# Designing a minibinder for a bacterial HIT-like protein

The starting design is a 94-residue minibinder that sets its strands and adjoining loops against a largely loop-built surface of a bacterial HIT-like protein. All structures and binding effects described here are computed, not measured.

Target sequence: MDGRCLFCDMVSGAVRAKFVYEDESVFVIRDIAPQAPVHLLVIPKEHVEPASSVQNPGVWSKVLDCAVRTAASLGLDREGYRLVINCGAGAGQTIPHLHIHLLAGRSFRWPPG

Starting binder: GEIIKIKKREIKSSKDKLNMVREHIYFKEKGGLDVAILEEEENKYEVWVYAAPPEDVDVEKPKISGPDLFKKKEVNSFKEAEEFVNEVIKEFLQ

Predicted complex (target, then binder):
């Protein structure tokens, strides 16, 4: 049983997930506990934990491109959106597999946090 | 005290890409409401209402800064979503 990573289990089909988008390298799901009216997770299929451990820069280009394209396809550019990457427990990372939070549908406070 | 309100509604819709209606509602000296009505799927709407105090509202730009979640509800039609927003407005002004 190698179900140690929720997101990897979604990729393998061991955990059922409704994908907003999926390709060979990246998938997008809704966050189960949304913090904004639009709260998506953009996730590379490759298991990398944390962001500081990414050795292949192609991972970044794929996940960031997917995040921006997903936001555009949903019409979020006009009002804006926030992309958040949490690295480590101090930043609130609880799932040890790289993911980008895409947040939209409300005003966001500055500074963050 | 009388509540003096300036109602200014900005409706931003991207129904061709995302079924979400956005609205900012401003009330003089009471603050503002930042509303999102999101159609999650056929006949399933989520209504999110964030509230901000007067110091976080600029009616001239216009914008609401850093609002906090006030009310949230799932309803089965856009009409019900609008009715809920009206109920929330009444509560906010109390």
């Amino acid at each position: 049983m190698d179900g140690r990573c929720l997101f990897c289990d979604m990729v393998s089909g061991a955990v059922r997930a409704k994908f907003v988008y999926e390709d060979e390298s990246v998938f997008v799901i809704r966050d189960i506990a949304p913090q904004a009216p639009v709260h998506l997770l953009v996730i590379p299929k490759e298991h990398v934990e944390p962001a500081s451990s990414v050795q292949n820069p192609g991972v970044w280009s794929k996940v960031l491109d997917c995040a921006v394209r997903t936001a555009a396809s949903l019409g979020l550019d006009r009002e804006g959106y926030r992309l958040v990457i949490n690295c480590g427990a101090g930043a609130g990372q609880t799932i040890p597999h790289l993911h980008i939070h895409l947040l939209a549908g409300r005003s966001f406070r500055w500074p963050p946090g | 005290g009388e509540i003096i309100k300036i109602k200014k509604r900005e409706i931003k819709s991207s129904k061709d890409k995302l079924n979400m209606v956005r609205e900012h509602i401003y009330f003089k000296e009471k603050g503002g409401l930042d509303v999102a009505i999101l159609e999650e799927e056929e006949n399933k709407y989520e209504v999110w209402v964030y509230a901000a105090p007067p110091e976080d509202v600029d009616v001239e730009k216009p914008k609401i800064s850093g609002p906090d979640l006030f009310k949230k509800k799932e309803v089965n039609s856009f009409k019900e979503a609008e009715e809920f927003v009206n109920e929330v407005i009444k509560e906010f002004l109390q």

The binder's L18 rests on target L74, and its M20 on target V38 and G105, while binder A36, W48 and Y50 gather around target P37. Binder D34 hydrogen-bonds to target S107, and salt bridges join binder R22, E40 and D68 to target E79, R30 and R109, respectively.

Each round alters the best design so far, called the reference. Residues belong to the binder unless marked as the target's.

## Round 1: D34N

What happens when D34 becomes asparagine?

Predicted affinity is much lower. On strand 3, D34 hydrogen-bonds to both the backbone and side chain of target S107, whereas the variant cannot be placed reliably. Asparagine is similar in size but neutral, and trades an acceptor oxygen for a donor group, which suggests that this site needs the carboxylate.

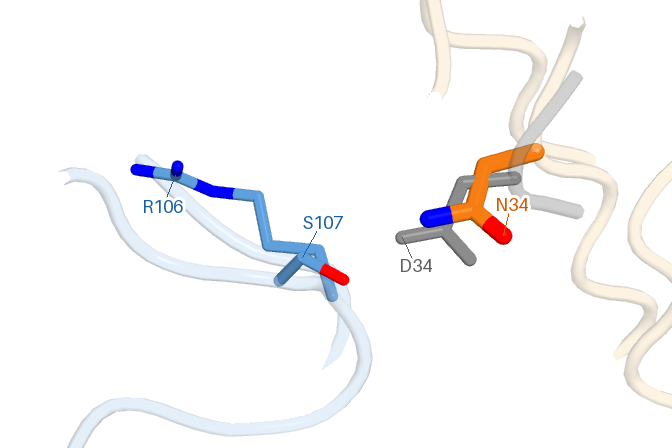
D34N, laid onto the earlier pose, is shown with the old side chain gray, the new one orange, and target R106 and S107 blue. The close-ups each come from a single predicted structure, whose polar contacts are dashed; some don't hold up in repeat predictions, and the text doesn't count them.

## Round 2: R22W+D68Q

How do tryptophan at 22 and glutamine at 68 fare?

They give far lower predicted affinity. The replacements remove the charges that pair with target E79 and R109, and no dependable pose emerges. Losing those pairings is a plausible cause, though neither replacement is tested alone.

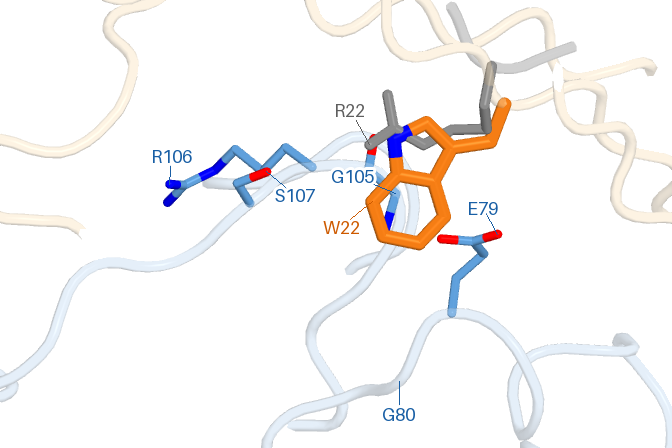
R22W is shown with target E79, G80, G105, R106 and S107.

## Round 3: D56E

Does lengthening D56 to glutamate matter?

Predicted affinity is higher, and D56E enters the reference. Neither version of this loop residue holds a steady contact with the target here. Elsewhere, L18 gains packing against target L76, but the contacts do not clearly explain the improvement.

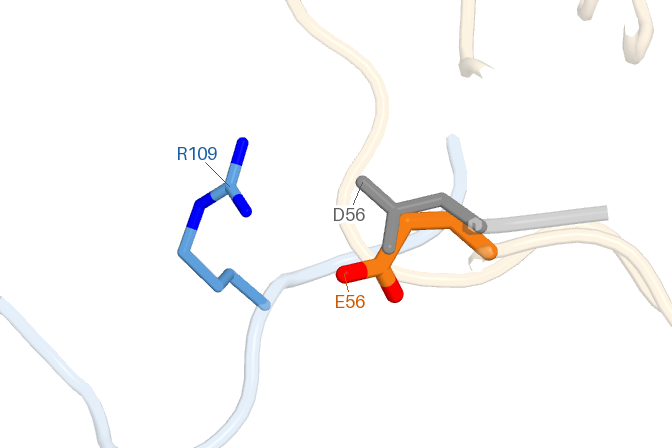
D56E is shown with target R109.

## Round 4: D16G+K17L

What follows from glycine at 16 and leucine at 17?

The pair yields higher predicted affinity and is carried forward. K17 only grazes target R30 and L74, whereas L17 packs against that leucine, a natural partner for a nonpolar side chain. Position 16 has no lasting contact before or after, although glycine may let the loop bend more freely. Either replacement could contribute.

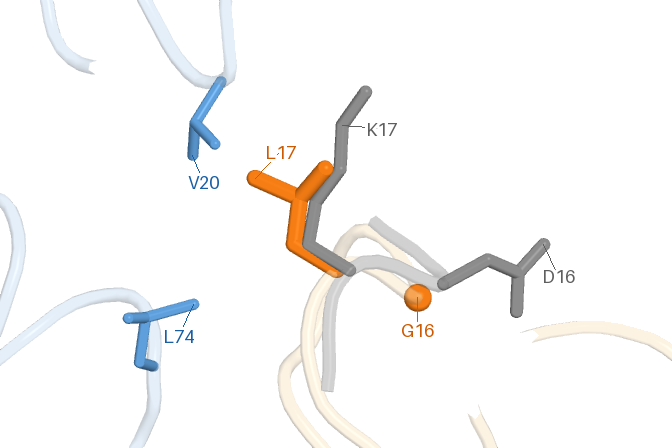
D16G+K17L is shown with target V20 and L74.

## Round 5: R22F+A36F

What if positions 22 and 36 both carry phenylalanine?

Predicted affinity is much lower, so the reference stands. F22 still lies against target E79 and G105, but lacks arginine's salt bridge and hydrogen bond. F36 reaches beyond target P37 to target V38 and G105.

The binder shifts, with R9 gaining a salt bridge to target E79 and L18 leaving target V38 and L74. Lost polar bonds, added bulk or both may be responsible.

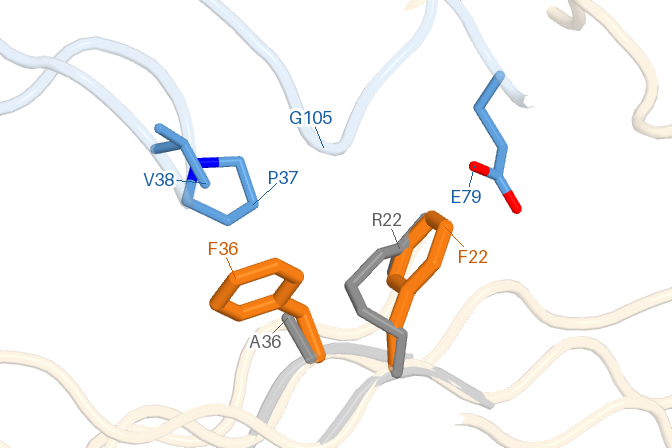
R22F+A36F is shown with target P37, V38, E79 and G105, with the old binder laid onto the new pose.

## Round 6: L18W+R22T

How does tryptophan at 18 combine with threonine at 22?

The result is far lower predicted affinity. W18 keeps leucine's contacts with target V38 and L74 and exchanges target L76 for target L40. T22 hydrogen-bonds to target E79, but forms no salt bridge and no longer reaches target G105. New salt bridges from E40 and E46 to target R30 apparently cannot compensate.

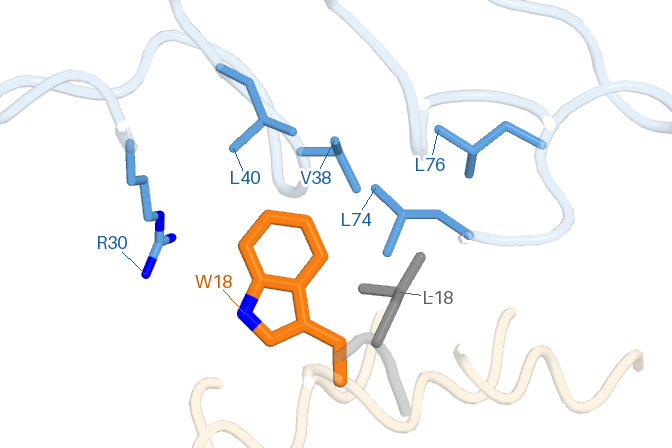
L18W is shown with target R30, V38, L40, L74 and L76.

## Round 7: L18I+A36L

What do isoleucine at 18 and leucine at 36 bring?

Predicted affinity comes out much lower. The pose moves, and residue 18 leaves target V38, L74 and L76 for target V20, R30 and L40. L36 touches target P37, as alanine does. Since both positions remain nonpolar, shape is the likely problem: isoleucine branches nearer the backbone, and leucine needs more room than alanine.

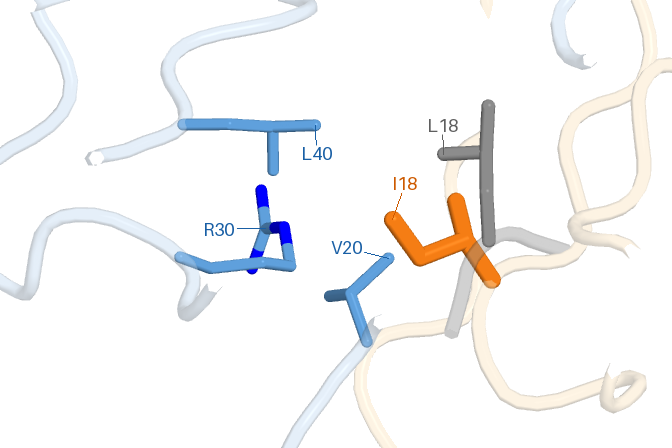
L18I is shown with target V20, R30 and L40, with the old binder laid onto the new pose.

## Round 8: E29D

Does shortening E29 to aspartate matter?

Predicted affinity is about the same, and the reference keeps E29. This loop position has no steady partner on the target with either acid, which fits the neutral result.

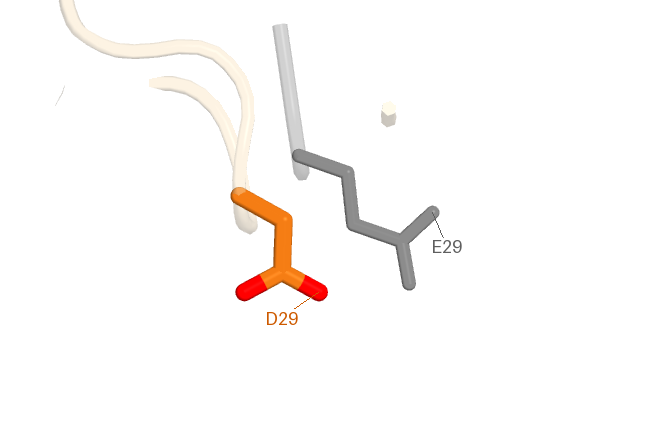
E29D is shown with no target residue near enough to draw.

## Round 9: L18V+R22K

How does the binder respond to valine at 18 and lysine at 22?

Its predicted affinity is far lower. V18 retains target L74 but loses target V38 and L76. K22 still hydrogen-bonds to the backbone of target G105, yet makes no salt bridge with target E79. Both side chains keep their chemical class while getting shorter, so reach may matter at either position.

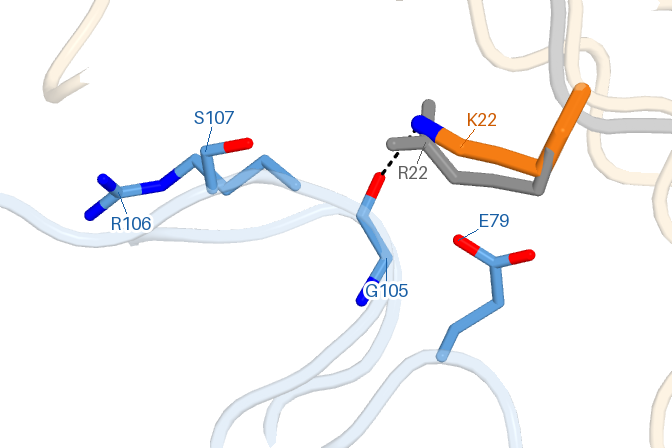
R22K is shown with target E79, G105, R106 and S107.

## Round 10: I89K

What happens when I89 becomes lysine?

Predicted affinity is essentially unchanged, and the replacement is not kept. Position 89 lies in the helix, where neither side chain steadily engages the target. I11 picks up packing on target E79 without evident benefit.

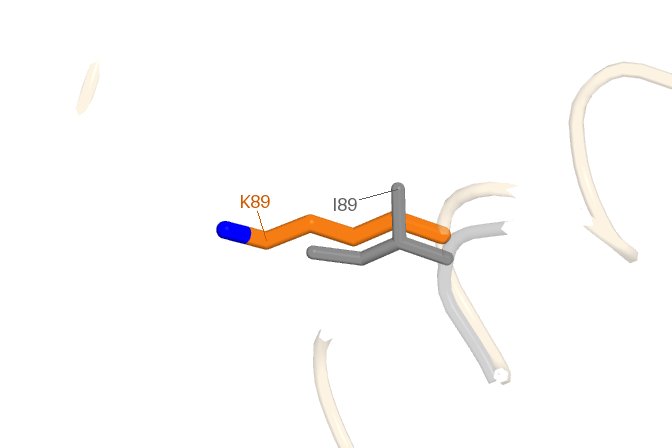
I89K is shown with no target residue close enough to include.

## Round 11: Y50D+D68A

What comes of aspartate at 50 and alanine at 68?

This variant has lower predicted affinity. Y50 packs against target P37 and R106 and hydrogen-bonds to the latter, which D50 merely brushes despite its complementary charge. A68 cannot form the salt bridge to target R109. I64 and P67 also lose contact with target S107, suggesting a looser hold along this target loop.

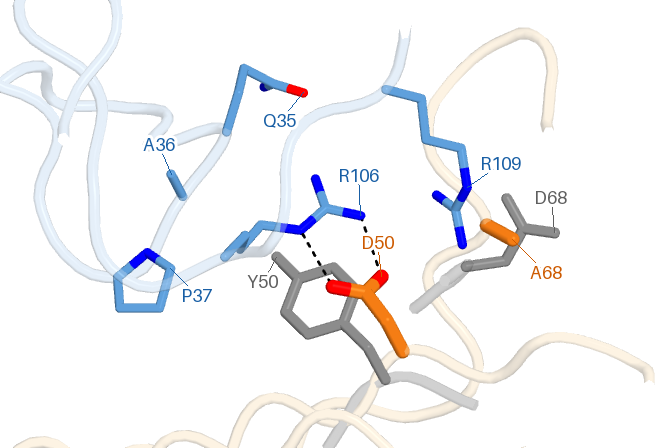
Y50D+D68A is shown with target Q35, A36, P37, R106 and R109.

## Round 12: L38Y+D68S

How do tyrosine at 38 and serine at 68 compare with the reference?

Predicted affinity is much lower. The variant's placement is too uncertain to assign contacts. Serine removes the charge facing target R109, while tyrosine adds bulk where L38 only skims target P37. Either might disturb the fit.

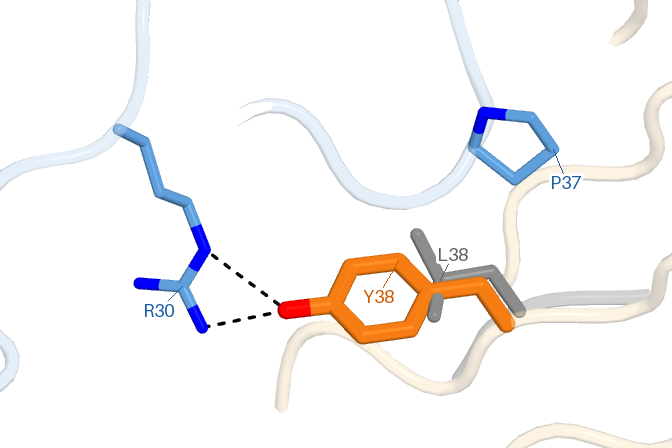
L38Y is shown with target R30 and P37.

## Round 13: L38P+P67A

What if L38 becomes proline while P67 becomes alanine?

Predicted affinity is higher, and both replacements join the reference. P38, like leucine, hardly meets target P37. Residue 67 gives up packing on target S107 and forms a backbone hydrogen bond to target R109, while G66 loses its own.

Elsewhere, R9 gains a salt bridge to target E79 and M20 leaves target G105. Removing proline frees a backbone NH and may help the loop settle, but its effect cannot be separated from that of L38P.

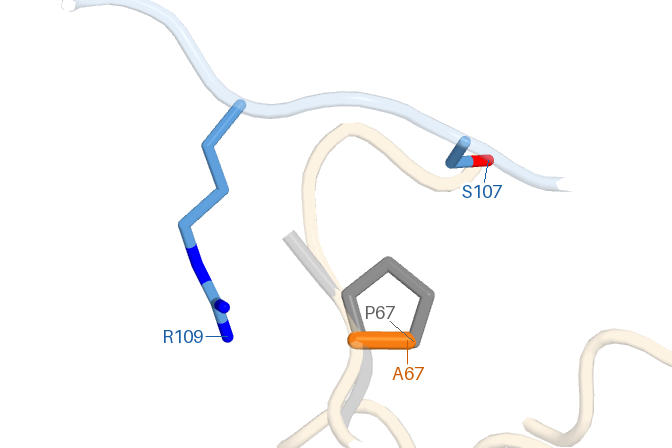
P67A is shown with target S107 and R109.

## Round 14: I64N

What does asparagine do in place of I64?

It gives far lower predicted affinity. The backbone hydrogen bond from position 64 to target S107 disappears, along with the one from A67 to target R109. Because these bonds use the binder's main chain, isoleucine probably acts indirectly, by holding the loop in shape.

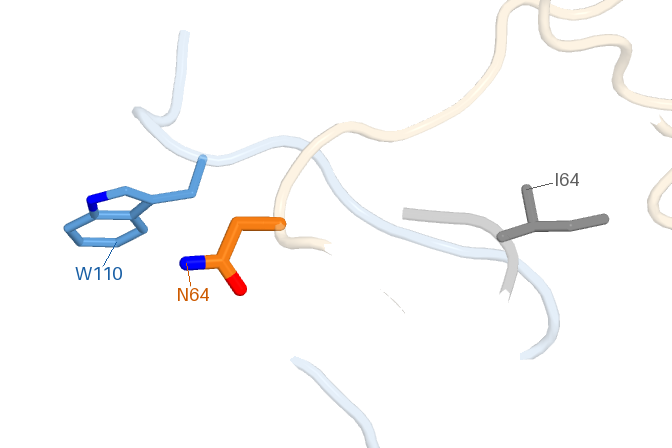
I64N is shown with target W110, with the old binder laid onto the new pose.

## Round 15: L18V+D34N

How does valine at 18 fare alongside asparagine at 34?

Predicted affinity is much lower. With no trustworthy pose, the fate of L18's packing on target V38 and L74 and of D34's bonds to target S107 is unclear. D34N alone causes a large drop in round 1, so it may suffice here.

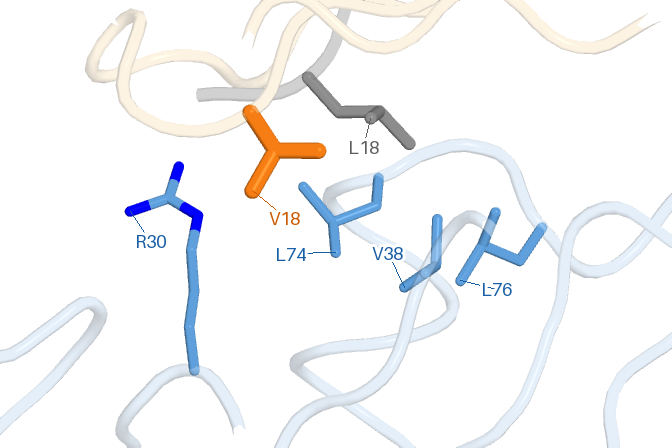
L18V is shown with target R30, V38, L74 and L76.

## Round 16: D68I

What happens when D68 becomes isoleucine?

The outcome is far lower predicted affinity. On strand 5, I68 makes no steady contact in place of the salt bridge to target R109. That arginine also loses its hydrogen bond with A67 and a salt bridge that E56 makes in the current reference.

D68 may therefore organize this cluster. Lost charge may not be the whole explanation, since the earlier variant containing D68A suffers less.

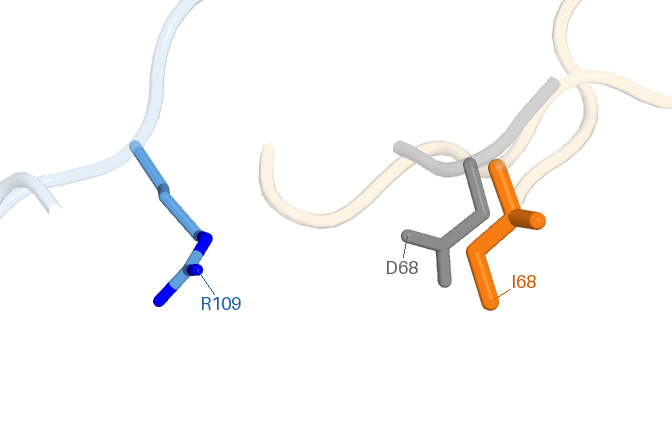
D68I is shown with target R109.

## Round 17: D34L+Y50F

What follows from leucine at 34 and phenylalanine at 50?

Predicted affinity is much lower, leaving the reference in place. The variant finds no convincing position on the target. Leucine cannot reproduce D34's hydrogen bonds to target S107, and phenylalanine lacks the hydroxyl that Y50 offers target R106. The sensitivity of position 34 makes it a likely contributor, while the cost of Y50F alone is unknown.

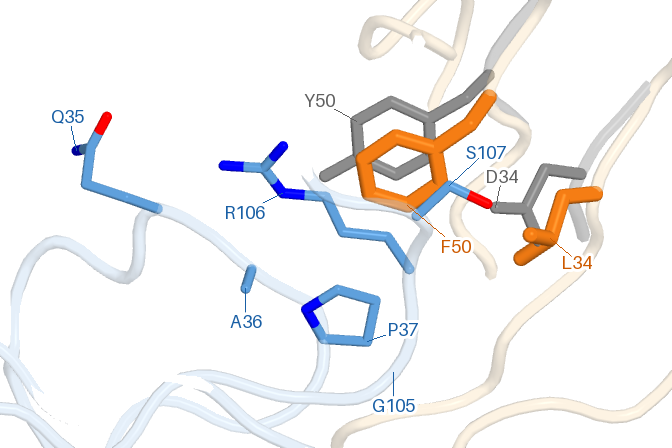
D34L+Y50F, laid onto the earlier pose, is shown with target Q35, A36, P37, G105, R106 and S107.

## The resulting design: D16G+K17L+L38P+D56E+P67A

The best design combines rounds 3, 4 and 13. Its predicted affinity is far higher than the starting design's, and its interface is modelled with confidence.

Final binder: GEIIKIKKREIKSSKGLLNMVREHIYFKEKGGLDVAIPEEEENKYEVWVYAAPPEEVDVEKPKISGADLFKKKEVNSFKEAEEFVNEVIKEFLQ

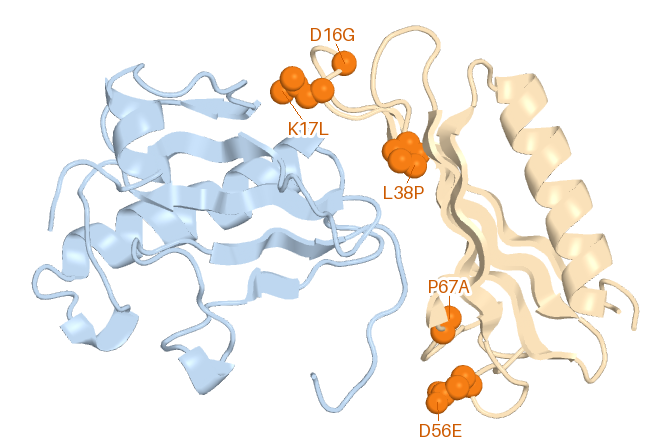
The final complex is shown with the target pale blue, the binder pale orange, and side chains that differ from the start as orange spheres.

## What does this target want from a binder?

The predictions favor close polar complementarity to the target loop from G105 to R109. That means aspartate at 34 for target S107, acids at 56 and 68 for target R109, and arginine at 22 to span target E79 and G105. They also favor isoleucine at 64, in a loop whose backbone bonds to target S107 and R109.

For packing, the favored design has L18 against target V38 and L74, M20 against target V38, and a small A36 with aromatic W48 and Y50 around target P37. M20 and W48 are never varied, and positions 18, 22, 36 and 50 change only in pairs, so their individual roles are less certain.

The predictions argue against neutralizing D34 or D68, replacing R22, putting asparagine at 64, reshaping L18 or enlarging A36. The predicted gains come from keeping these residues and adjusting positions around them, mostly in loops.